Client: A tryptophan sits in the middle of this site, on a helix of an ESAT-6-like protein from Streptomycetaceae. What surrounds it?

The target: MPGELKVHFETLAEATEELDSVAKALEEHLAELDRAVSRIAESWEGDAHEAFHGYYQQWSSASRSLHRTVRTLHKSLRTAHGNYSAARAANLRMWGRR

The starting binder: QAIIALAIIELPNNKRFLNILFKEAEKMKDAPKKADDDDDDDDDDDDDDDEAIEAITKFLKLIIKNFSSLQKLQKILSKIKIALLKAA

The predicted pose of the binder on its target:
């Protein structure tokens, strides 16, 4: 029981750090994609470009929403992890008393 | 807990839009480009076509990177979901 809970806690901490890394990657990808779309607009015009740009705006909106959700999840998990670590430390101090 | 459910729903929607966007970019690669009537008989006419293809190629590479990051996110969300269910 305690060993299984400790493994879940460590797995969640690892996933929380990975989540932060992916959130940063997604934000960086969006910034790079915005610049690439501007470069494309310099070379293309007409109906094909208008359709492409419309689909890009749809995806960009979905990307910003997903990134926001992932950032909120990361904050929530960090808070939960910190609370668990504090509670565990308090229990260890109480158990160690004479 | 509600936040992880939202992320799980938004991820496939993002992938769907991204796949559509990838296909539209491939179609646009074959579309007529802006006219090259801004060439003043300089030696960089070939560079204009290369720049256009480079721009769309770079965009496609970035889309692939984004797909890779979305697949990574899916694995992370699965880990979190399992960890939270076992804790309950």
């Amino acid at each position: 029981m305690p060993g299984e809970l400790k493994v879940h806690f460590e797995t969640l901490a690892e996933a929380t750090e990975e989540l932060d890394s992916v959130a940063k990657a997604l934000e960086e990808h969006l910034a790079e994609l915005d610049r690439a779309v501007s470069r494309i607009a310099e070379s293309w015009e007409g109906d094909a470009h208008e359709a492409f740009h419309g689909y890009y705006q749809q995806w960009s909106s979905a990307s910003r929403s997903l990134h926001r959700t992932v950032r909120t999840l990361h904050k929530s998990l960090r808070t939960a992890h910190g609370n668990y670590s504090a509670a565990r430390a308090a229990n260890l101090r109480m158990w160690g008393r004479r | 807990q509600a936040i992880i459910a939202l992320a799980i729903i938004e991820l496939p929607n993002n992938k769907r839009f991204l796949n559509i966007l990838f296909k539209e970019a491939e179609k646009m690669k074959d579309a007529p480009k802006k006219a090259d009537d801004d060439d003043d008989d300089d030696d960089d006419d070939d560079d204009d076509d290369d720049e256009a293809i480079e721009a769309i190629t770079k965009f496609l590479k970035l889309i692939i990177k984004n797909f890779s990051s979305l697949q990574k996110l899916q694995k992370i969300l699965s880990k979190i979901k399992i960890a939270l269910l076992k804790a309950a």

Consultant: That is target W59, with F52, Y55 and Y56 nearby on a long, largely hydrophobic surface. The binder lays two helices along it, joined by an acidic loop. Every structure and effect here is a model's prediction, with no binding measurements behind it.

Client: What does K33->V do, in the binder's loop?

Consultant: It is predicted to be strongly deleterious. K33 rests against target W44, whereas the valine design has no reliable pose. A short, branched side chain may suit this loop poorly, but the contacts cannot establish that.

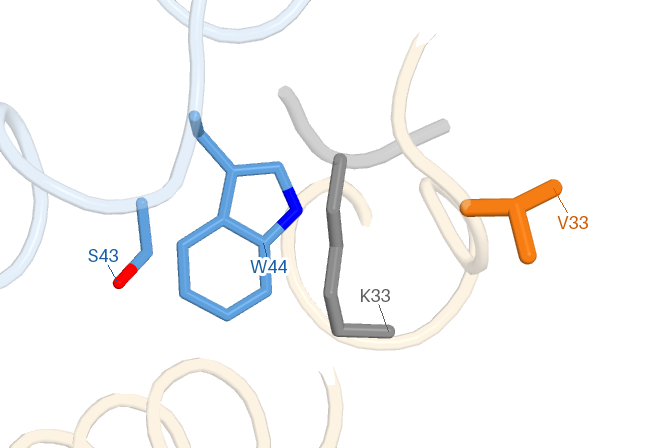
K33->V overlaid on the earlier pose near target S43 and W44, with the old side chain gray, the new orange and the target's residues blue. Each close-up shows one of several predicted models, with close polar atoms joined by dashes; the description keeps to bonds found in a majority of the models.

Client: And K65->A, on the binder's second helix?

Consultant: Predicted affinity decreases sharply. Lysine lies against target H29, which alanine hardly reaches, so the long side chain probably supplies useful packing.

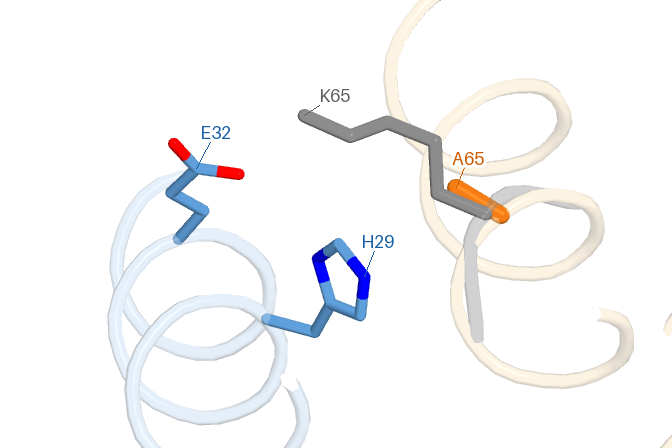
K65->A with target H29 and E32.

Client: How does F17->Q fare, on the first helix?

Consultant: The modelled interaction gets stronger, and this design becomes the incumbent, the best so far. Phenylalanine contacts target W59 and A62. Glutamine gives up A62 but stays against W59 and hydrogen-bonds to its backbone. That combination of packing and a polar bond plausibly explains the gain.

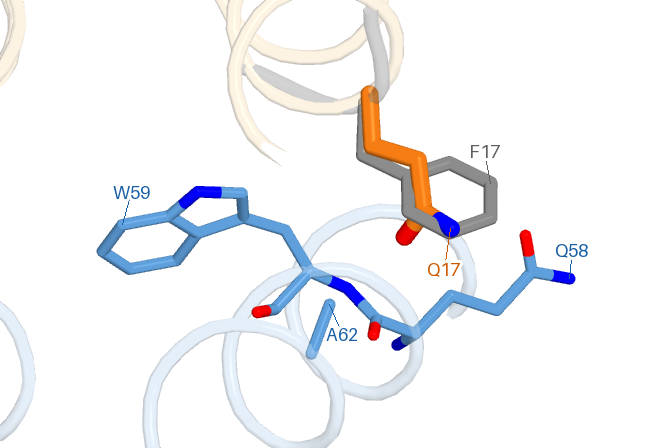
F17->Q with target Q58, W59 and A62.

Client: What about I80->V, on the second helix?

Consultant: It is predicted to be neutral, so the incumbent stays. Isoleucine meets target L12, A15 and L77, while the smaller valine keeps only L77. This patch apparently tolerates a little less hydrocarbon.

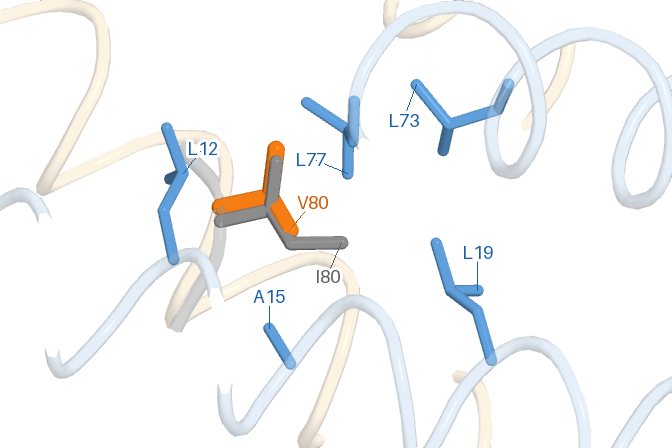
I80->V with target L12, A15, L19, L73 and L77.

Client: Does the charge reversal E24->K, on the first helix, matter?

Consultant: Predicted affinity is essentially unchanged. Both side chains lie against target Y55, suggesting that their carbon stems matter more than their charges.

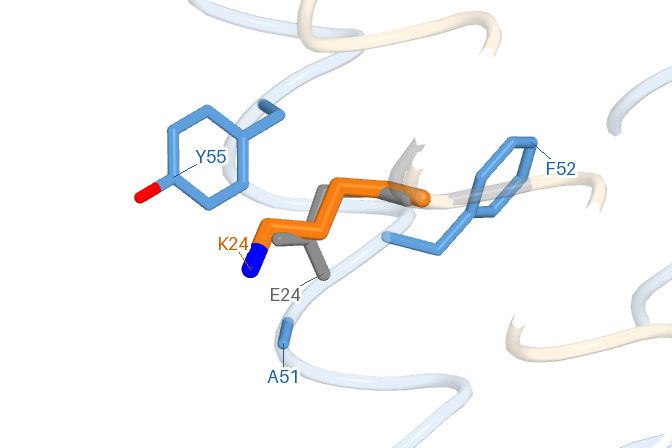
E24->K with target A51, F52 and Y55.

Client: What happens with I76->R, on the second helix?

Consultant: The modelled interaction gets weaker. Isoleucine covers target A15, E18, L19 and V22; arginine keeps only E18, forming a salt bridge. Binder I80 picks up target L19, but K72 loses target V22, and M28 and I56 lose interactions with target W44. The ion pair seems a poor trade for hydrophobic coverage.

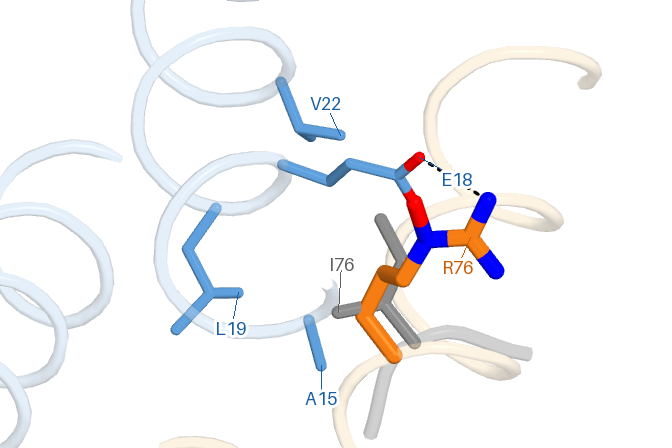
I76->R with target A15, E18, L19 and V22.

Client: And I4->T, near the binder's N-terminus?

Consultant: The predicted effect is neutral. Isoleucine presses on target L73 and threonine only grazes it, so that contact looks dispensable, perhaps because binder I3 also covers L73.

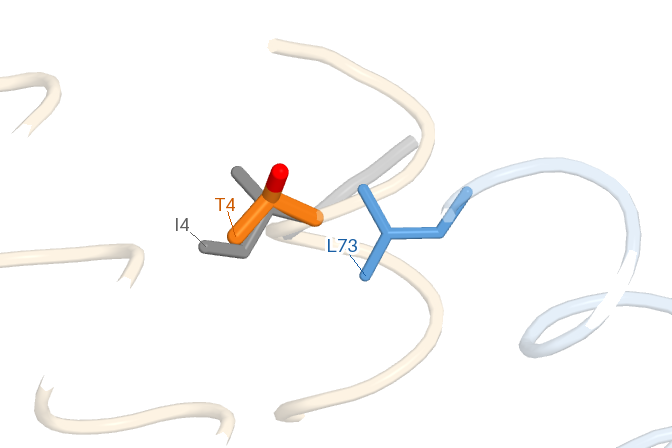
I4->T with target L73.

Client: How about A87->L, near the binder's C-terminus?

Consultant: Predicted affinity increases, making this the incumbent, with Q17 retained. Alanine scarcely reaches target L5 and F9, while leucine settles against both and against H8. The larger side chain likely buries hydrophobic surface that alanine leaves open.

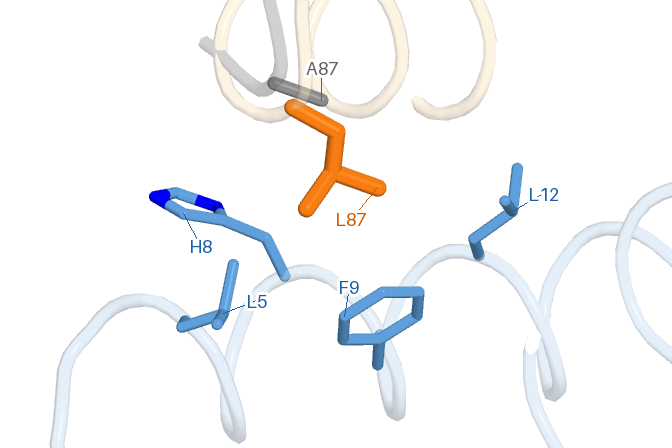
A87->L with target L5, H8, F9 and L12.

Client: What comes of L21->N, on the first helix?

Consultant: The modelled interaction gets much weaker. Leucine nestles among target F52, Y55, Y56 and W59. Asparagine keeps only Y56, adding a hydrogen bond to its backbone, and binder E24 picks up target F52. Neither appears to make up for removing a hydrophobic side chain from this aromatic cluster.

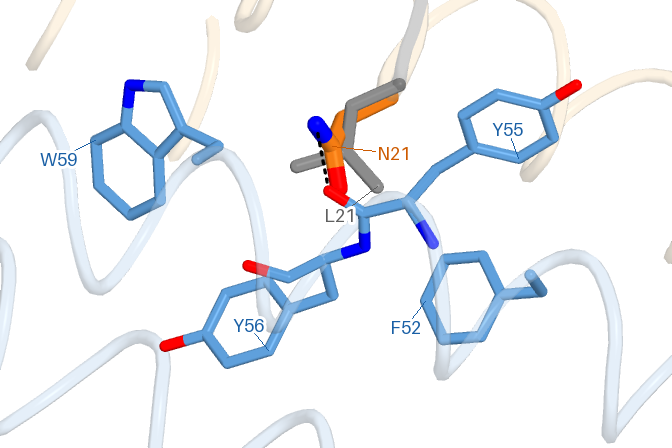
L21->N with target F52, Y55, Y56 and W59.

Client: And A52->K, early in the second helix?

Consultant: It is predicted to be neutral. Lysine keeps alanine's contact with target W44, adds a backbone hydrogen bond there and reaches target S43. Elsewhere, binder K65 pairs with target E32, while M28 loses target I40. These shifts may offset one another.

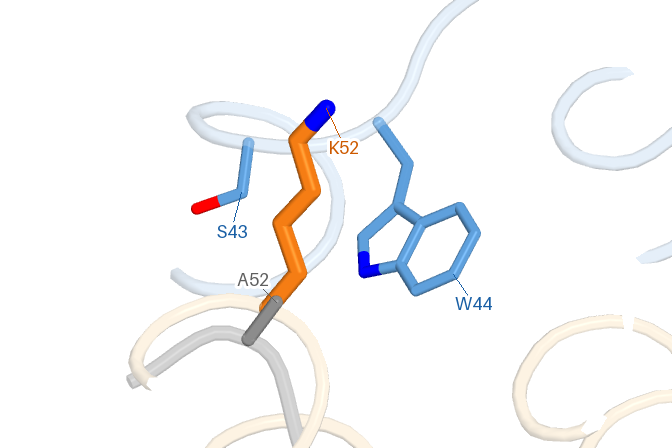
A52->K with target S43 and W44.

Client: What does L11->T do, on the first helix?

Consultant: The modelled interaction holds steady. Either residue only brushes target L66. Binder Q17 loses its hydrogen bond to target W59, while N14 gains one to the backbone of target A62 and S69 meets target L26. So Q17's bond may be replaceable.

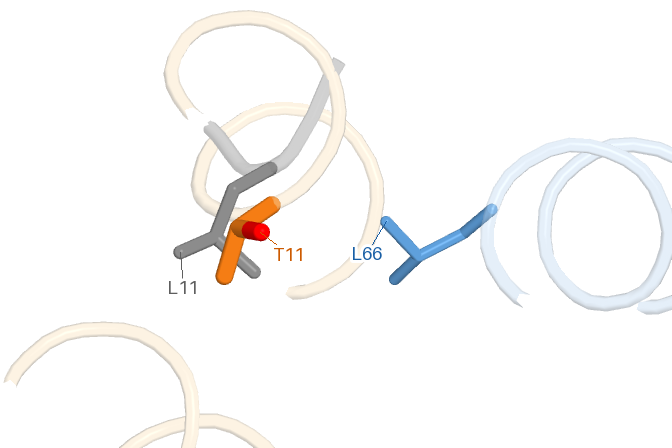
L11->T with target L66.

Client: What about D37->A, in the loop?

Consultant: Predicted affinity stays about level. Neither residue has a lasting target contact, so this charge seems unimportant to the interface.

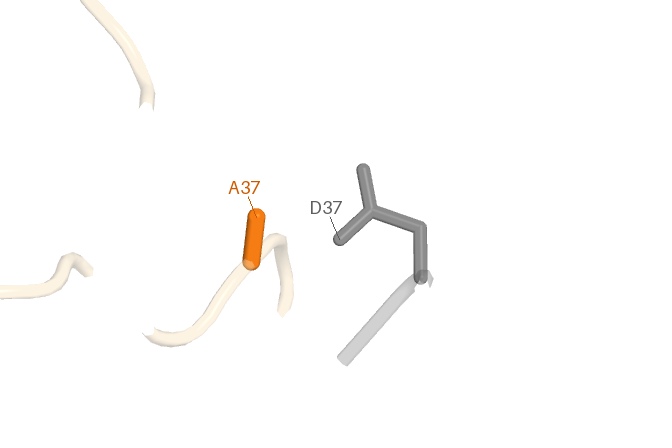
D37->A, with the old binder overlaid on the new pose and no target residue close enough to draw.

Client: And K27->I, late in the first helix?

Consultant: This substitution is predicted to be neutral. Neither side chain engages the target steadily. A salt bridge appears between binder E54 and target R39, without a net benefit.

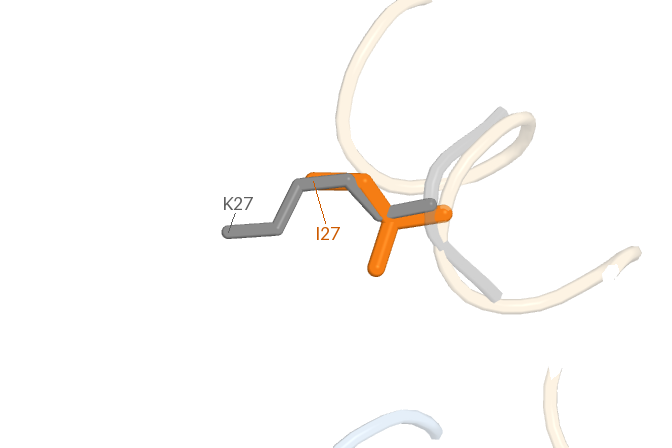
K27->I, with no target residue close enough to draw.

Client: How does the loop substitution A35->L fare?

Consultant: The modelled interaction is much the same. Like alanine, leucine finds no stable partner on the target, so its extra bulk presumably buries nothing there.

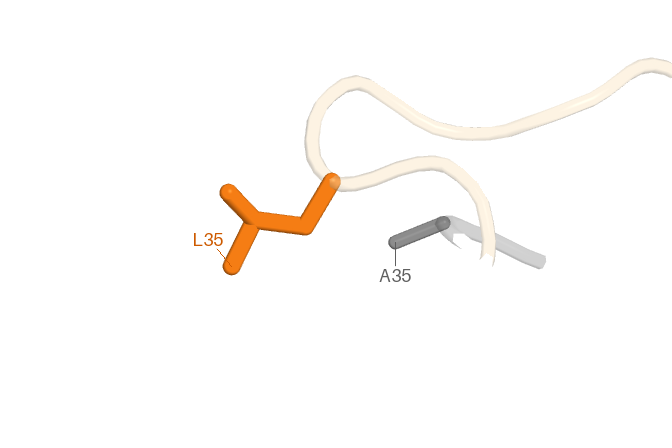
A35->L, with no target residue near enough to show.

Client: What about Q71->A, on the second helix?

Consultant: Predicted affinity hardly moves. Glutamine has no persistent target contact to lose, and alanine adds none.

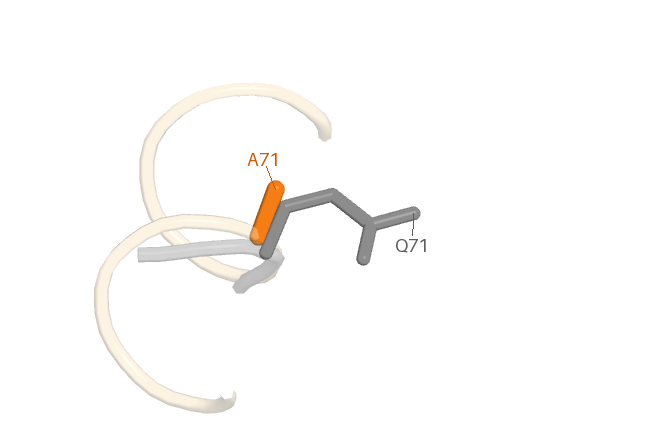
Q71->A, with no target residue within drawing range.

Client: And D39->L, in the loop?

Consultant: The prediction is neutral. Whether charged or hydrophobic, this position stays out of regular contact with the target.

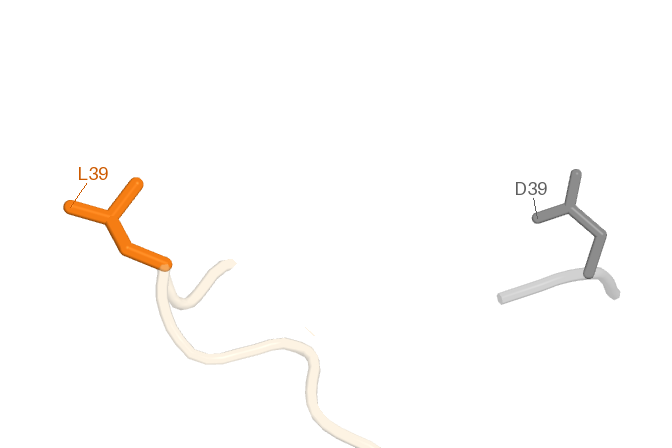
D39->L, with the old binder overlaid on the new pose and no target residue near enough to show.

Client: What does A55->R do, on the second helix?

Consultant: Predicted affinity is about the same as the incumbent's. Alanine touches target R39. Arginine keeps that contact, hydrogen-bonds to the R39 backbone and to target S43, and forms a salt bridge with target E42; binder K65 also pairs with target E32. But arginine brings its positive charge close to R39's, and that repulsion, plus the cost of shedding water, may cancel the gains.

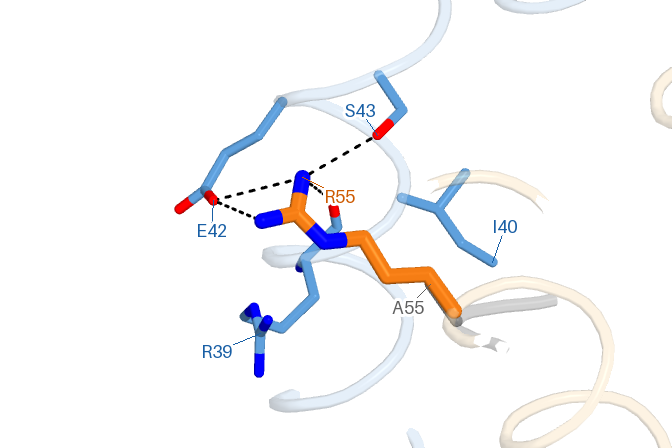
A55->R with target R39, I40, E42 and S43.

Client: Which design comes out best overall?

Consultant: The one carrying F17->Q + A87->L and no other substitution. Its modelled interaction is stronger than the starting binder's, and the interface is predicted with confidence.

Its sequence: QAIIALAIIELPNNKRQLNILFKEAEKMKDAPKKADDDDDDDDDDDDDDDEAIEAITKFLKLIIKNFSSLQKLQKILSKIKIALLKLA

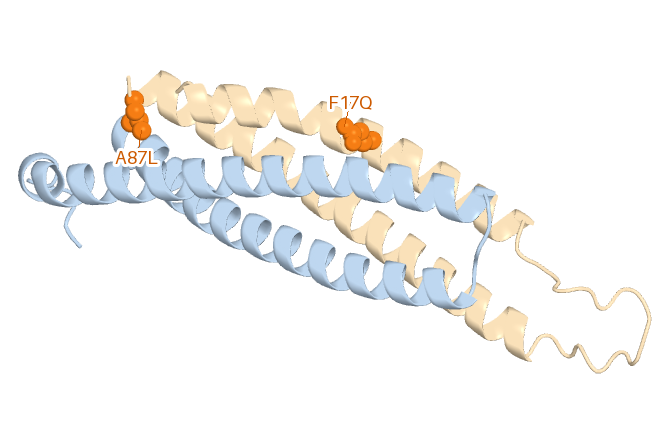
The whole final complex, with the target pale blue, the binder pale orange and the side chains that differ from the start as orange spheres.

Client: So what does this target want from a binder?

Consultant: The predictions favor hydrophobic side chains on its nonpolar patches: binder L21 in the aromatic cluster around target W59, I76 against target L19 and V22, and L87 against target L5, H8 and F9. Binder M28 and F59 also pack extensively around target I40 and F52, though no substitution tests them.

Polar residues have their places too. At binder position 17, glutamine is favored over phenylalanine beside target W59. Lysine is favored over alanine at binder 65, against target H29, and over valine at binder 33, for less certain reasons.

The predictions argue against trading hydrophobic packing for a hydrogen bond or salt bridge at binder 21 or 76. Extra polar contacts from binder 52 or 55 bring no clear predicted gain, and neither do the substitutions at positions out of contact with the target.